User: The target is UPF0145 protein CL443_05510, from Actinomycetota.

Target sequence: MELFTIDNISGTPIGLVTGSTIKTKDIVKDIGAGLKGLVGGKLGSYEKLMEEARSEAIEKMISQAEAVGANAIVGVRFESTEVAAGAAEILAYGTAVKR

Starting antibody Fv: VH: QVQLQQSGAELVKPGASVKLSCKASGYTFTDHTMYWVKQRPGQGLEWIGEILPKYGFTNFNEKFKSKATLTVDKSSSTAYMQLSSLTSEDSAVYYCTRRGPSDYWGQGTLVTVSA VL: DIQMTQSPASLSVSVGETVTITCRASENIQIFLAWYQQKQGKSPQLLVYAADYLEDGVPSRFSGSGSGTQYSLKINSLQSEDFGSYYCQHRNVGTNTFGGGTKLEIK

Backbone model:
């Protein structure tokens, strides 16, 4: 699956595809966070959590694109939203295309 | 060329478990969703469950949630389905299939549950 | 879970006839609908994806249509190689539900 942030490529546009995941602070075990001088403790734990959330959202978005017969996704964007205290949703979305 | 090679026919007793394999080749295994399908003789297709192999997300048809367990071995590009507490209702052909821009299906594995 | 109700369950027709198979979803499934053909003793083969896109290599006498909760597969000018079973499928992340199937028999 080819992913693009540009809004158009050659091919047949199929439709919107999305993938999302929700991460909570309780999922991340914070042992050792903040001991790393390079990342600043709890901020480093949140950075890793958000990296995982983006990758999971991408896998789900790609799986939806496969379900509609696509081989590319254009206009790929991410949104992040706090859905509750200590919980974030990462949404990936784009337009599925058959090239 | 994409191929899904399934394990051979199984003859098992009621109450036992069986683990079916589906070895993928010709593509990057972790790039595509795989799902499993049951077909009893002369009957239609029923999906069992899917696995997104990169992070191991699974989703199941509710009917099979307590019957089937899905796993992958990324190093061997192999998907597995374990069926537990077998009964005569579990006698069927089981397919693995890769979802993608083009679908690919395994050849099927016959499971026969016989007393 | 989304239910897929397919009709008819079986159909006996002659070569050259036009056939329509229908599939109803229990809720709006948008474009997340596929059609499969399964010949006796073979694995299923994809015919239509995203409700109305024809898979490469599928003859143009096949067409998919529909939206929302109502979908159809149409076979114009039926050929002898078209007999077998046909399934609709709702497929999306987390679901791969098939309809009950339609057995197409040639007179």
């Amino acid at each position: 699956m080819e992913l693009f942030t540009i809004d158009n490529i050659s091919g047949t546009p199929i439709g919107l595809v999305t993938g999302s995941t929700i991460k909570t602070k309780d999922i991340v075990k914070d042992i050792g966070a903040g001991l790393k001088g390079l990342v600043g403790g709890k901020l480093g734990s949140y950075e890793k959590l958000m990296e995982e959330a983006r990758s999971e959202a991408i896998e789900k978005m790609i799986s939806q694109a496969e379900a509609v017969g696509a081989n590319a996704i254009v206009g790929v964007r991410f949104e992040s939203t706090e859905v509750a205290a200590g919980a974030a949703e990462i949404l990936a979305y784009g337009t599925a295309v058959k090239r | 060329q994409v191929q899904l090679q399934q394990s051979g026919a199984e003859l098992v007793k009621p109450g036992a478990s069986v683990k079916l394999s589906c070895k993928a080749s010709g593509y990057t295994f972790t790039d595509h969703t795989m799902y499993w399908v049951k077909q009893r003789p002369g009957q239609g297709l029923e999906w069992i469950g899917e696995i997104l192999p990169k992070y191991g997300f699974t989703n199941f048809n509710e009917k099979f949630k307590s019957k089937a367990t899905l796993t992958v071995d990324k190093s061997s590009s192999t998907a597995y389905m374990q069926l537990s507490s077998l009964t005569s209702e579990d006698s069927a052909v089981y397919y693995c299939t890769r979802r993608g821009p083009s679908d690919y299906w395994g050849q099927g594995t016959l499971v026969t549950v016989s007393a | 879970d989304i239910q897929m109700t397919q009709s008819p369950a079986s159909l006996s027709v002659s070569v050259g006839e036009t056939v329509t198979i229908t599939c109803r979803a229990s809720e709006n499934i948008q474009i997340f609908l596929a059609w499969y053909q399964q010949k006796q003793g073979k694995s299923p083969q994809l015919l239509v994806y995203a409700a109305d896109y024809l898979e490469d290599g599928v003859p143009s006498r096949f067409s998919g249509s529909g939206s929302g909760t109502q979908y159809s597969l149409k076979i114009n000018s039926l050929q002898s190689e078209d007999f077998g079973s046909y399934y609709c499928q709702h497929r999306n992340v987390g679901t791969n539900t098939f309809g009950g199937g339609t057995k197409l028999e040639i007179k």

All structures and changes in binding here are predictions, not measurements.

Numbering each chain sequentially, what happens on changing heavy tyrosine 55 to methionine, in CDR-H2?

Advisor: The modelled interaction gets stronger, making this the best design so far. Like tyrosine, methionine lies against target Ser55, Glu56 and Glu59 and makes a backbone hydrogen bond with Glu59. It also reaches target Glu52, perhaps because a flexible chain follows this surface better than a rigid ring.

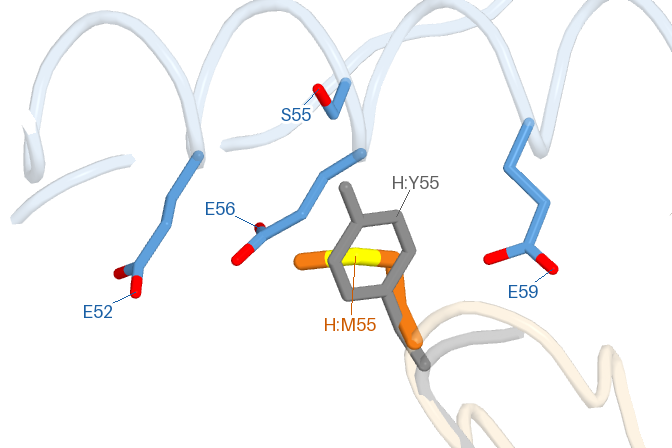
Heavy tyrosine 55 (gray) to methionine (orange), with target Glu52, Ser55, Glu56 and Glu59 in blue. Throughout, dashed lines are the polar contacts of just the one model drawn; the text goes by what most predictions agree on, which may be fewer bonds.

User: What about heavy arginine 99 to lysine, in CDR-H3, with light tyrosine 49 to arginine, in the framework?

Advisor: Computed binding goes down, so neither is kept. Heavy Arg99 hydrogen-bonds to target Ser63 and rests against Glu66 and Ala67, whereas lysine only grazes that helix. Light Arg49 trades the tyrosine's hydrogen bond to target Lys98 for one to the Glu66 backbone. Either substitution could be responsible.

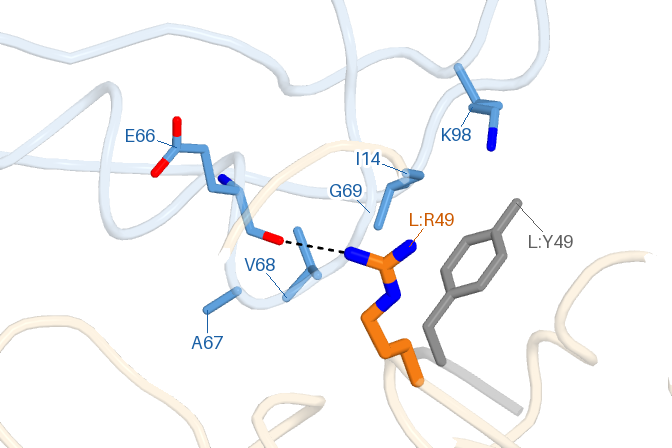
Light tyrosine 49 to arginine, near target Glu66, Val68, Gly69 and Lys98.

User: And heavy proline 53 to histidine, heavy arginine 99 to lysine and light asparagine 92 to valine?

Advisor: This variant is far less likely to bind, by the model, and is dropped. It cannot be placed reliably, so its contacts are unknown. Valine's side chain cannot reproduce the hydrogen bond from light Asn92, in CDR-L3, to target Gln64, and losing proline may reshape CDR-H2.

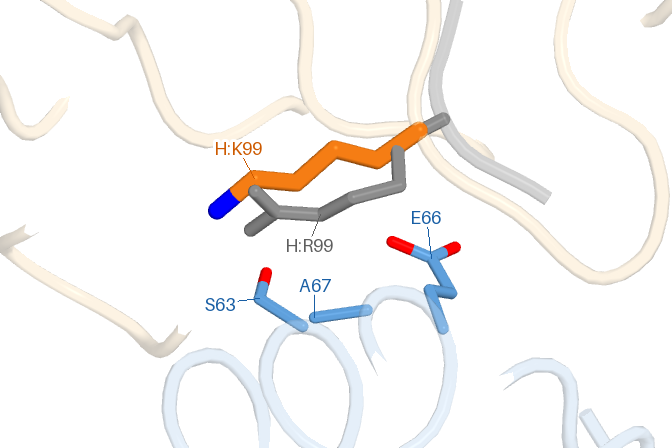
Heavy arginine 99 to lysine, beside target Ser63, Glu66 and Ala67.

User: How about heavy glycine 100 to asparagine, light isoleucine 31 to leucine and light tyrosine 53 to phenylalanine?

Advisor: Together they are expected to hurt greatly and are discarded. Beforehand, heavy Gly100 skims target Glu66, light Ile31 meets target Ile14 and Val68, and light Tyr53 meets target Thr12. The variant's position is uncertain, so contacts cannot show which change matters.

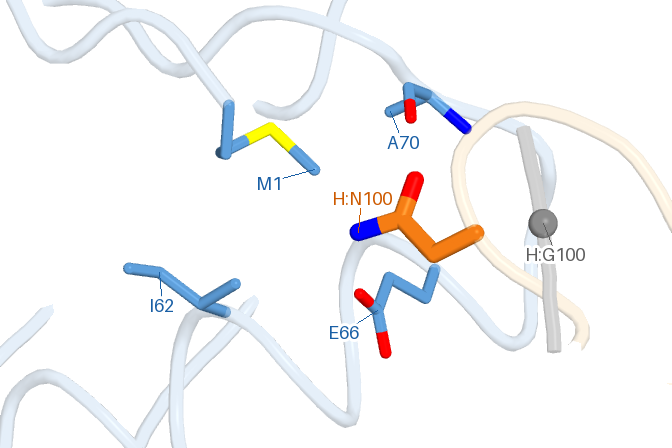
Heavy glycine 100 to asparagine, overlaid on the earlier design's pose near target Ile62, Glu66 and Ala70.

User: What does heavy methionine 55 to arginine do?

Advisor: It weakens the modelled interaction, so methionine stays. Arginine hydrogen-bonds to target Ser55 and touches Glu59, but loses Glu52 and Glu56 and forms no salt bridge. Heavy Leu52 also loses target Lys60 and Ser63. Nearby acidic residues apparently do not guarantee that a positive charge fits.

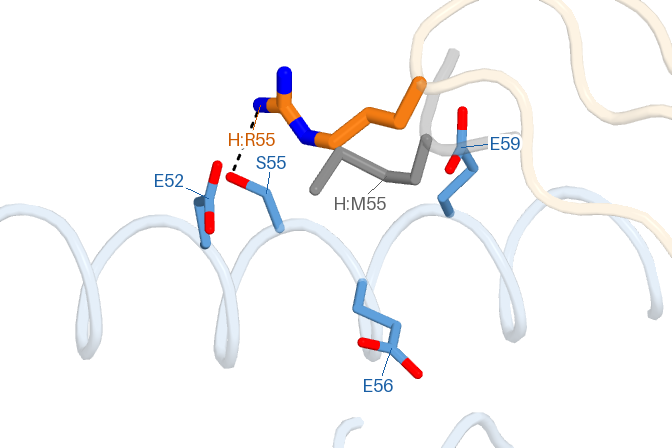
Heavy methionine 55 to arginine, with target Glu52, Ser55, Glu56 and Glu59.

User: And light isoleucine 29 to valine with light asparagine 92 to aspartate?

Advisor: Computed binding falls sharply, and the pair is rejected. No dependable structure of the complex emerges. Light Ile29 has no lasting target contact but may support CDR-L1. Aspartate at light 92 adds charge and removes a hydrogen-bond donor, which could upset the pairing with target Gln64.

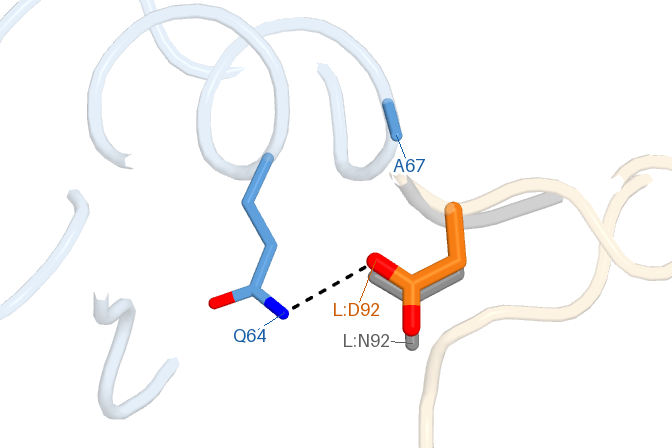
Light asparagine 92 to aspartate, near target Gln64 and Ala67.

User: What about light phenylalanine 32 to leucine, in CDR-L1?

Advisor: The model makes binding much less likely, so phenylalanine remains. Its ring lies against target Gln64 and Val68, while the leucine variant has no trustworthy placement. Since both are hydrophobic, the ring's size and flat shape probably matter.

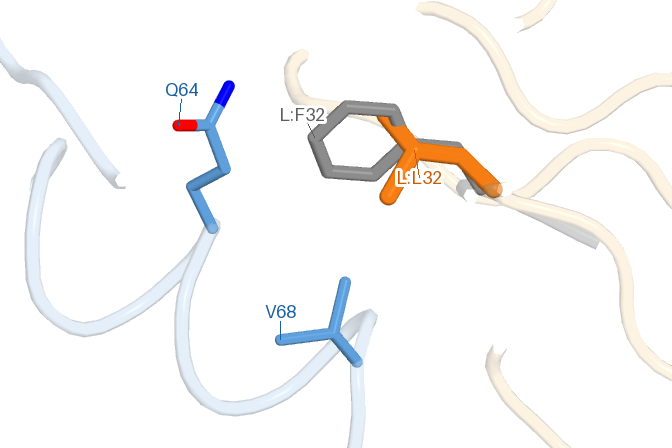
Light phenylalanine 32 to leucine, overlaid on the earlier design's pose beside target Gln64 and Val68.

User: And its neighbour, light isoleucine 31 to threonine?

Advisor: The modelled interaction gets far weaker, and isoleucine is retained. It spans target Ile14 and Val68, whereas threonine holds no stable contact, and light Tyr49 loses target Val68 too. Threonine is similarly branched, but seems too small and polar for this hydrophobic patch.

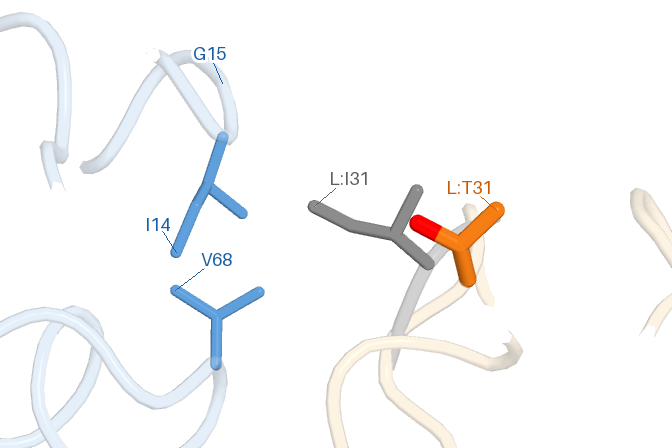
Light isoleucine 31 to threonine, with target Ile14, Gly15 and Val68.

User: What happens with heavy leucine 52 to arginine and heavy phenylalanine 57 to tryptophan, both in CDR-H2?

Advisor: Computed binding goes up, and both join the best design so far. Where leucine simply rests on the helix, arginine forms salt bridges with target Glu59 and Glu66. The larger tryptophan keeps target Glu56 and Lys60 and adds Glu59. Heavy Lys54 also gains a salt bridge to target Glu59, though heavy Thr33 loses hydrogen bonds to target Ser63 and Glu66. Charge pairing and broader coverage may both contribute.

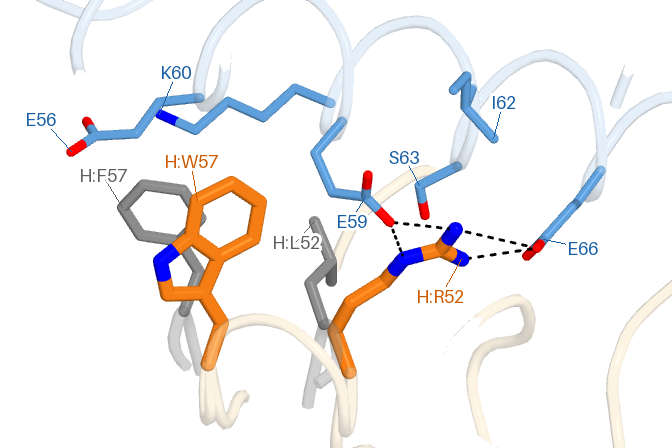
Heavy leucine 52 to arginine and phenylalanine 57 to tryptophan, with target Glu56, Glu59, Lys60 and Glu66.

User: How does heavy arginine 99 to glycine fare?

Advisor: It is expected to hurt and is not adopted. Removing the side chain costs a hydrogen bond to target Ser63 and contact with Ala67. Heavy Thr33 and Arg52 pick up hydrogen bonds, but these apparently cannot compensate, and the light chain loses some contact with target Val68 and Gly69.

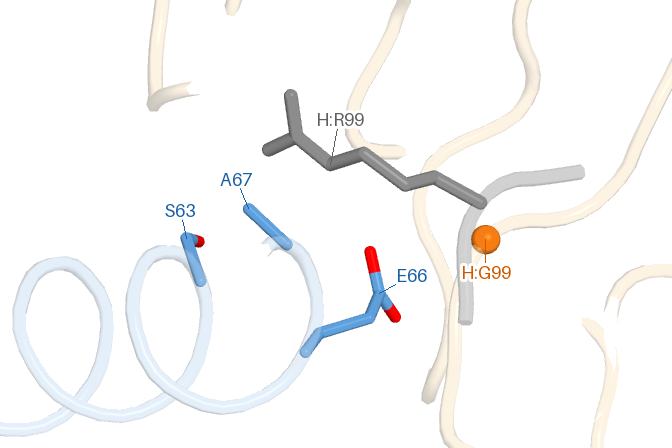
Heavy arginine 99 to glycine, near target Ser63, Glu66 and Ala67.

User: What about heavy proline 101 to aspartate, light tyrosine 53 to phenylalanine and light valine 93 to glutamine?

Advisor: This variant is more likely to bind, by the model, and becomes the best design so far. In CDR-H3, proline only touches target Asn71, while aspartate hydrogen-bonds to it and adds a backbone hydrogen bond with target Lys98. In CDR-L2, light Phe53 gives up a hydrogen bond to the target Pro13 backbone but gains hydrophobic Ile14. The longer light Gln93 keeps target Ser63 and Gln64 and reaches Lys60. Light Glu55 also gains a salt bridge to target Lys98. This variant alone cannot apportion the credit.

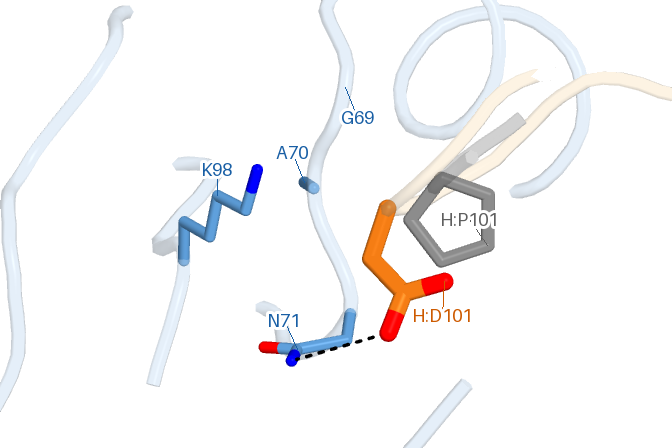
Heavy proline 101 to aspartate, beside target Asn71 and Lys98.

User: And heavy aspartate 101 to proline with light isoleucine 31 to phenylalanine?

Advisor: Predicted binding drops, so neither carries forward. Proline forfeits the hydrogen bonds with target Asn71 and Lys98. Phenylalanine keeps target Ile14 and Val68 and adds Gly15, but light Ala50 loses target Val68. The ring's own effect is unclear.

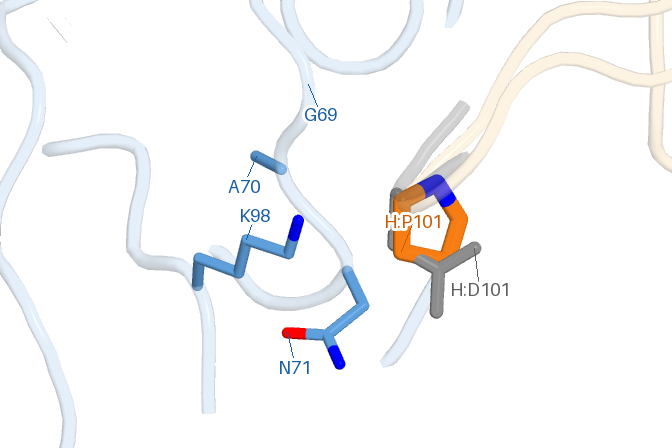
Heavy aspartate 101 to proline, near target Asn71 and Lys98.

User: What does heavy tryptophan 57 to threonine do?

Advisor: The modelled interaction weakens, and tryptophan stays. Its ring covers target Glu56, Glu59 and Lys60, whose side chains have nonpolar stems. Threonine, probably too short, keeps none of these contacts.

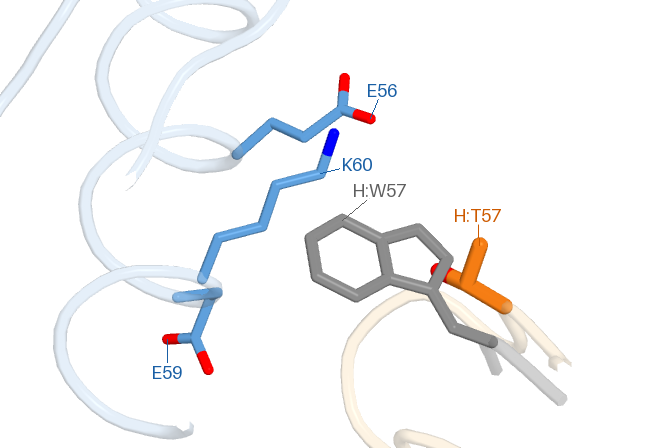
Heavy tryptophan 57 to threonine, with target Glu56, Glu59 and Lys60.

User: How about heavy aspartate 31 to asparagine, in CDR-H1, with heavy arginine 99 to histidine?

Advisor: The pair is expected to hurt and is set aside. Heavy position 31 only brushes target Glu66 either way. Histidine reduces arginine's contact with target Glu66 and Ala67 to a faint touch on Glu66, making it the likelier cause.

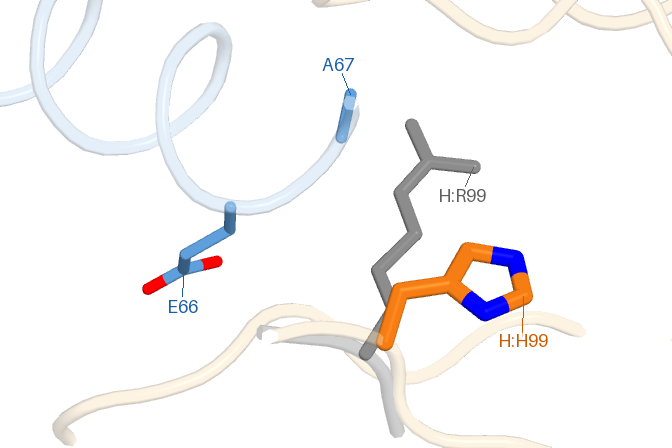
Heavy arginine 99 to histidine, beside target Glu66 and Ala67.

User: And heavy aspartate 101 to proline alone?

Advisor: Computed binding goes down, so aspartate is kept. Proline still touches target Asn71, but the hydrogen bonds with Asn71 and Lys98 vanish, and heavy Arg99 loses target Ala67. This isolates a contribution from the aspartate, plausibly through those bonds, since proline has neither a polar side chain nor a backbone NH.

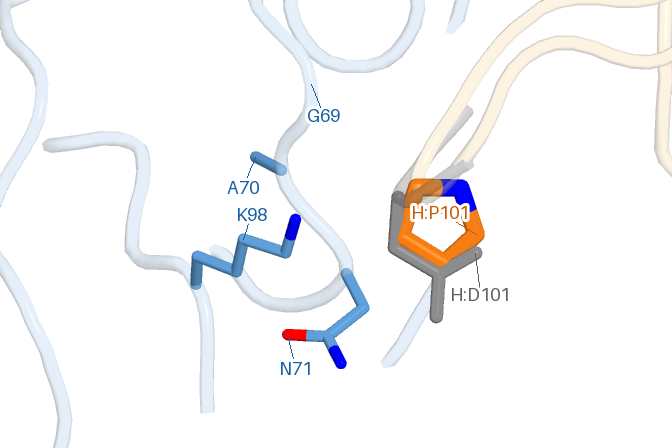
Heavy aspartate 101 to proline, with target Gly69, Ala70, Asn71 and Lys98.

User: What about heavy methionine 55 to aspartate with light asparagine 92 to glutamine?

Advisor: Binding becomes far less likely in the model, and both are rejected. The complex is too uncertain to read contacts from. Aspartate may be repelled by target Glu56 and Glu59, where methionine sits, and glutamine may be too long to preserve the hydrogen bond to target Gln64.

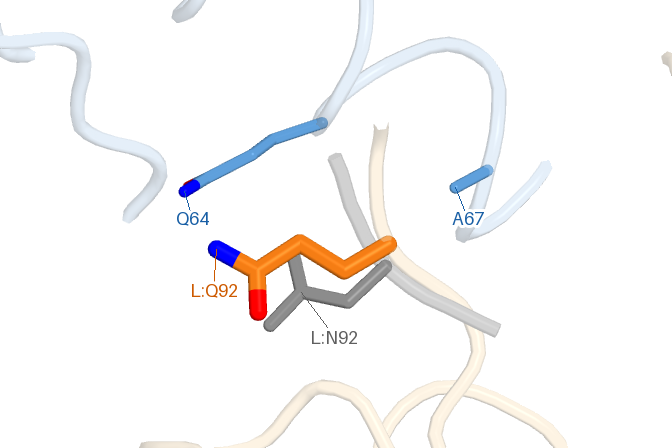
Light asparagine 92 to glutamine, near target Gln64 and Ala67.

User: Which design is best overall?

Advisor: The one with heavy Arg52, Met55, Trp57 and Asp101 and light Phe53 and Gln93. Its computed binding is far stronger than the starting design's, and its interface is confidently predicted.

Final sequence: VH: QVQLQQSGAELVKPGASVKLSCKASGYTFTDHTMYWVKQRPGQGLEWIGEIRPKMGWTNFNEKFKSKATLTVDKSSSTAYMQLSSLTSEDSAVYYCTRRGDSDYWGQGTLVTVSA VL: DIQMTQSPASLSVSVGETVTITCRASENIQIFLAWYQQKQGKSPQLLVYAADFLEDGVPSRFSGSGSGTQYSLKINSLQSEDFGSYYCQHRNQGTNTFGGGTKLEIK

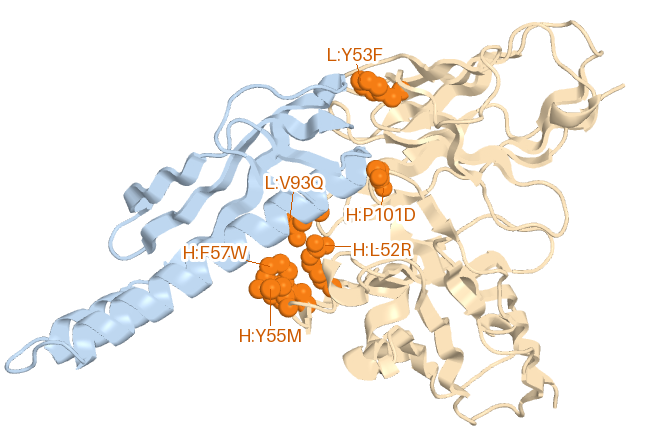
The whole final complex, with the target pale blue, the binder pale orange and side chains that differ from the start as orange spheres.

User: What does this target want from a binder?

Advisor: Along the target helix, the predictions favor positive charges that reach Glu59 and Glu66: heavy Arg52 pairs with both, and heavy Lys54 with the former. They also favor flexible, nonpolar methionine at heavy 55 and a large aromatic at heavy 57, both over target Glu56 and Glu59. Heavy Arg99 supplies the reach to target Glu66 and Ala67.

Around target Ile14 and Val68, they favor hydrophobic side chains, especially light Ile31 and the ring of light Phe32. Target Asn71 and Lys98 suit a hydrogen-bonding partner, heavy Asp101. Light Asn92 looks worth keeping for target Gln64, although it is only ever changed alongside other residues.

The predictions argue against threonine at light 31 or heavy 57, leucine at light 32, proline at heavy 101, shorter side chains at heavy 99, and arginine, or possibly any charge, at heavy 55.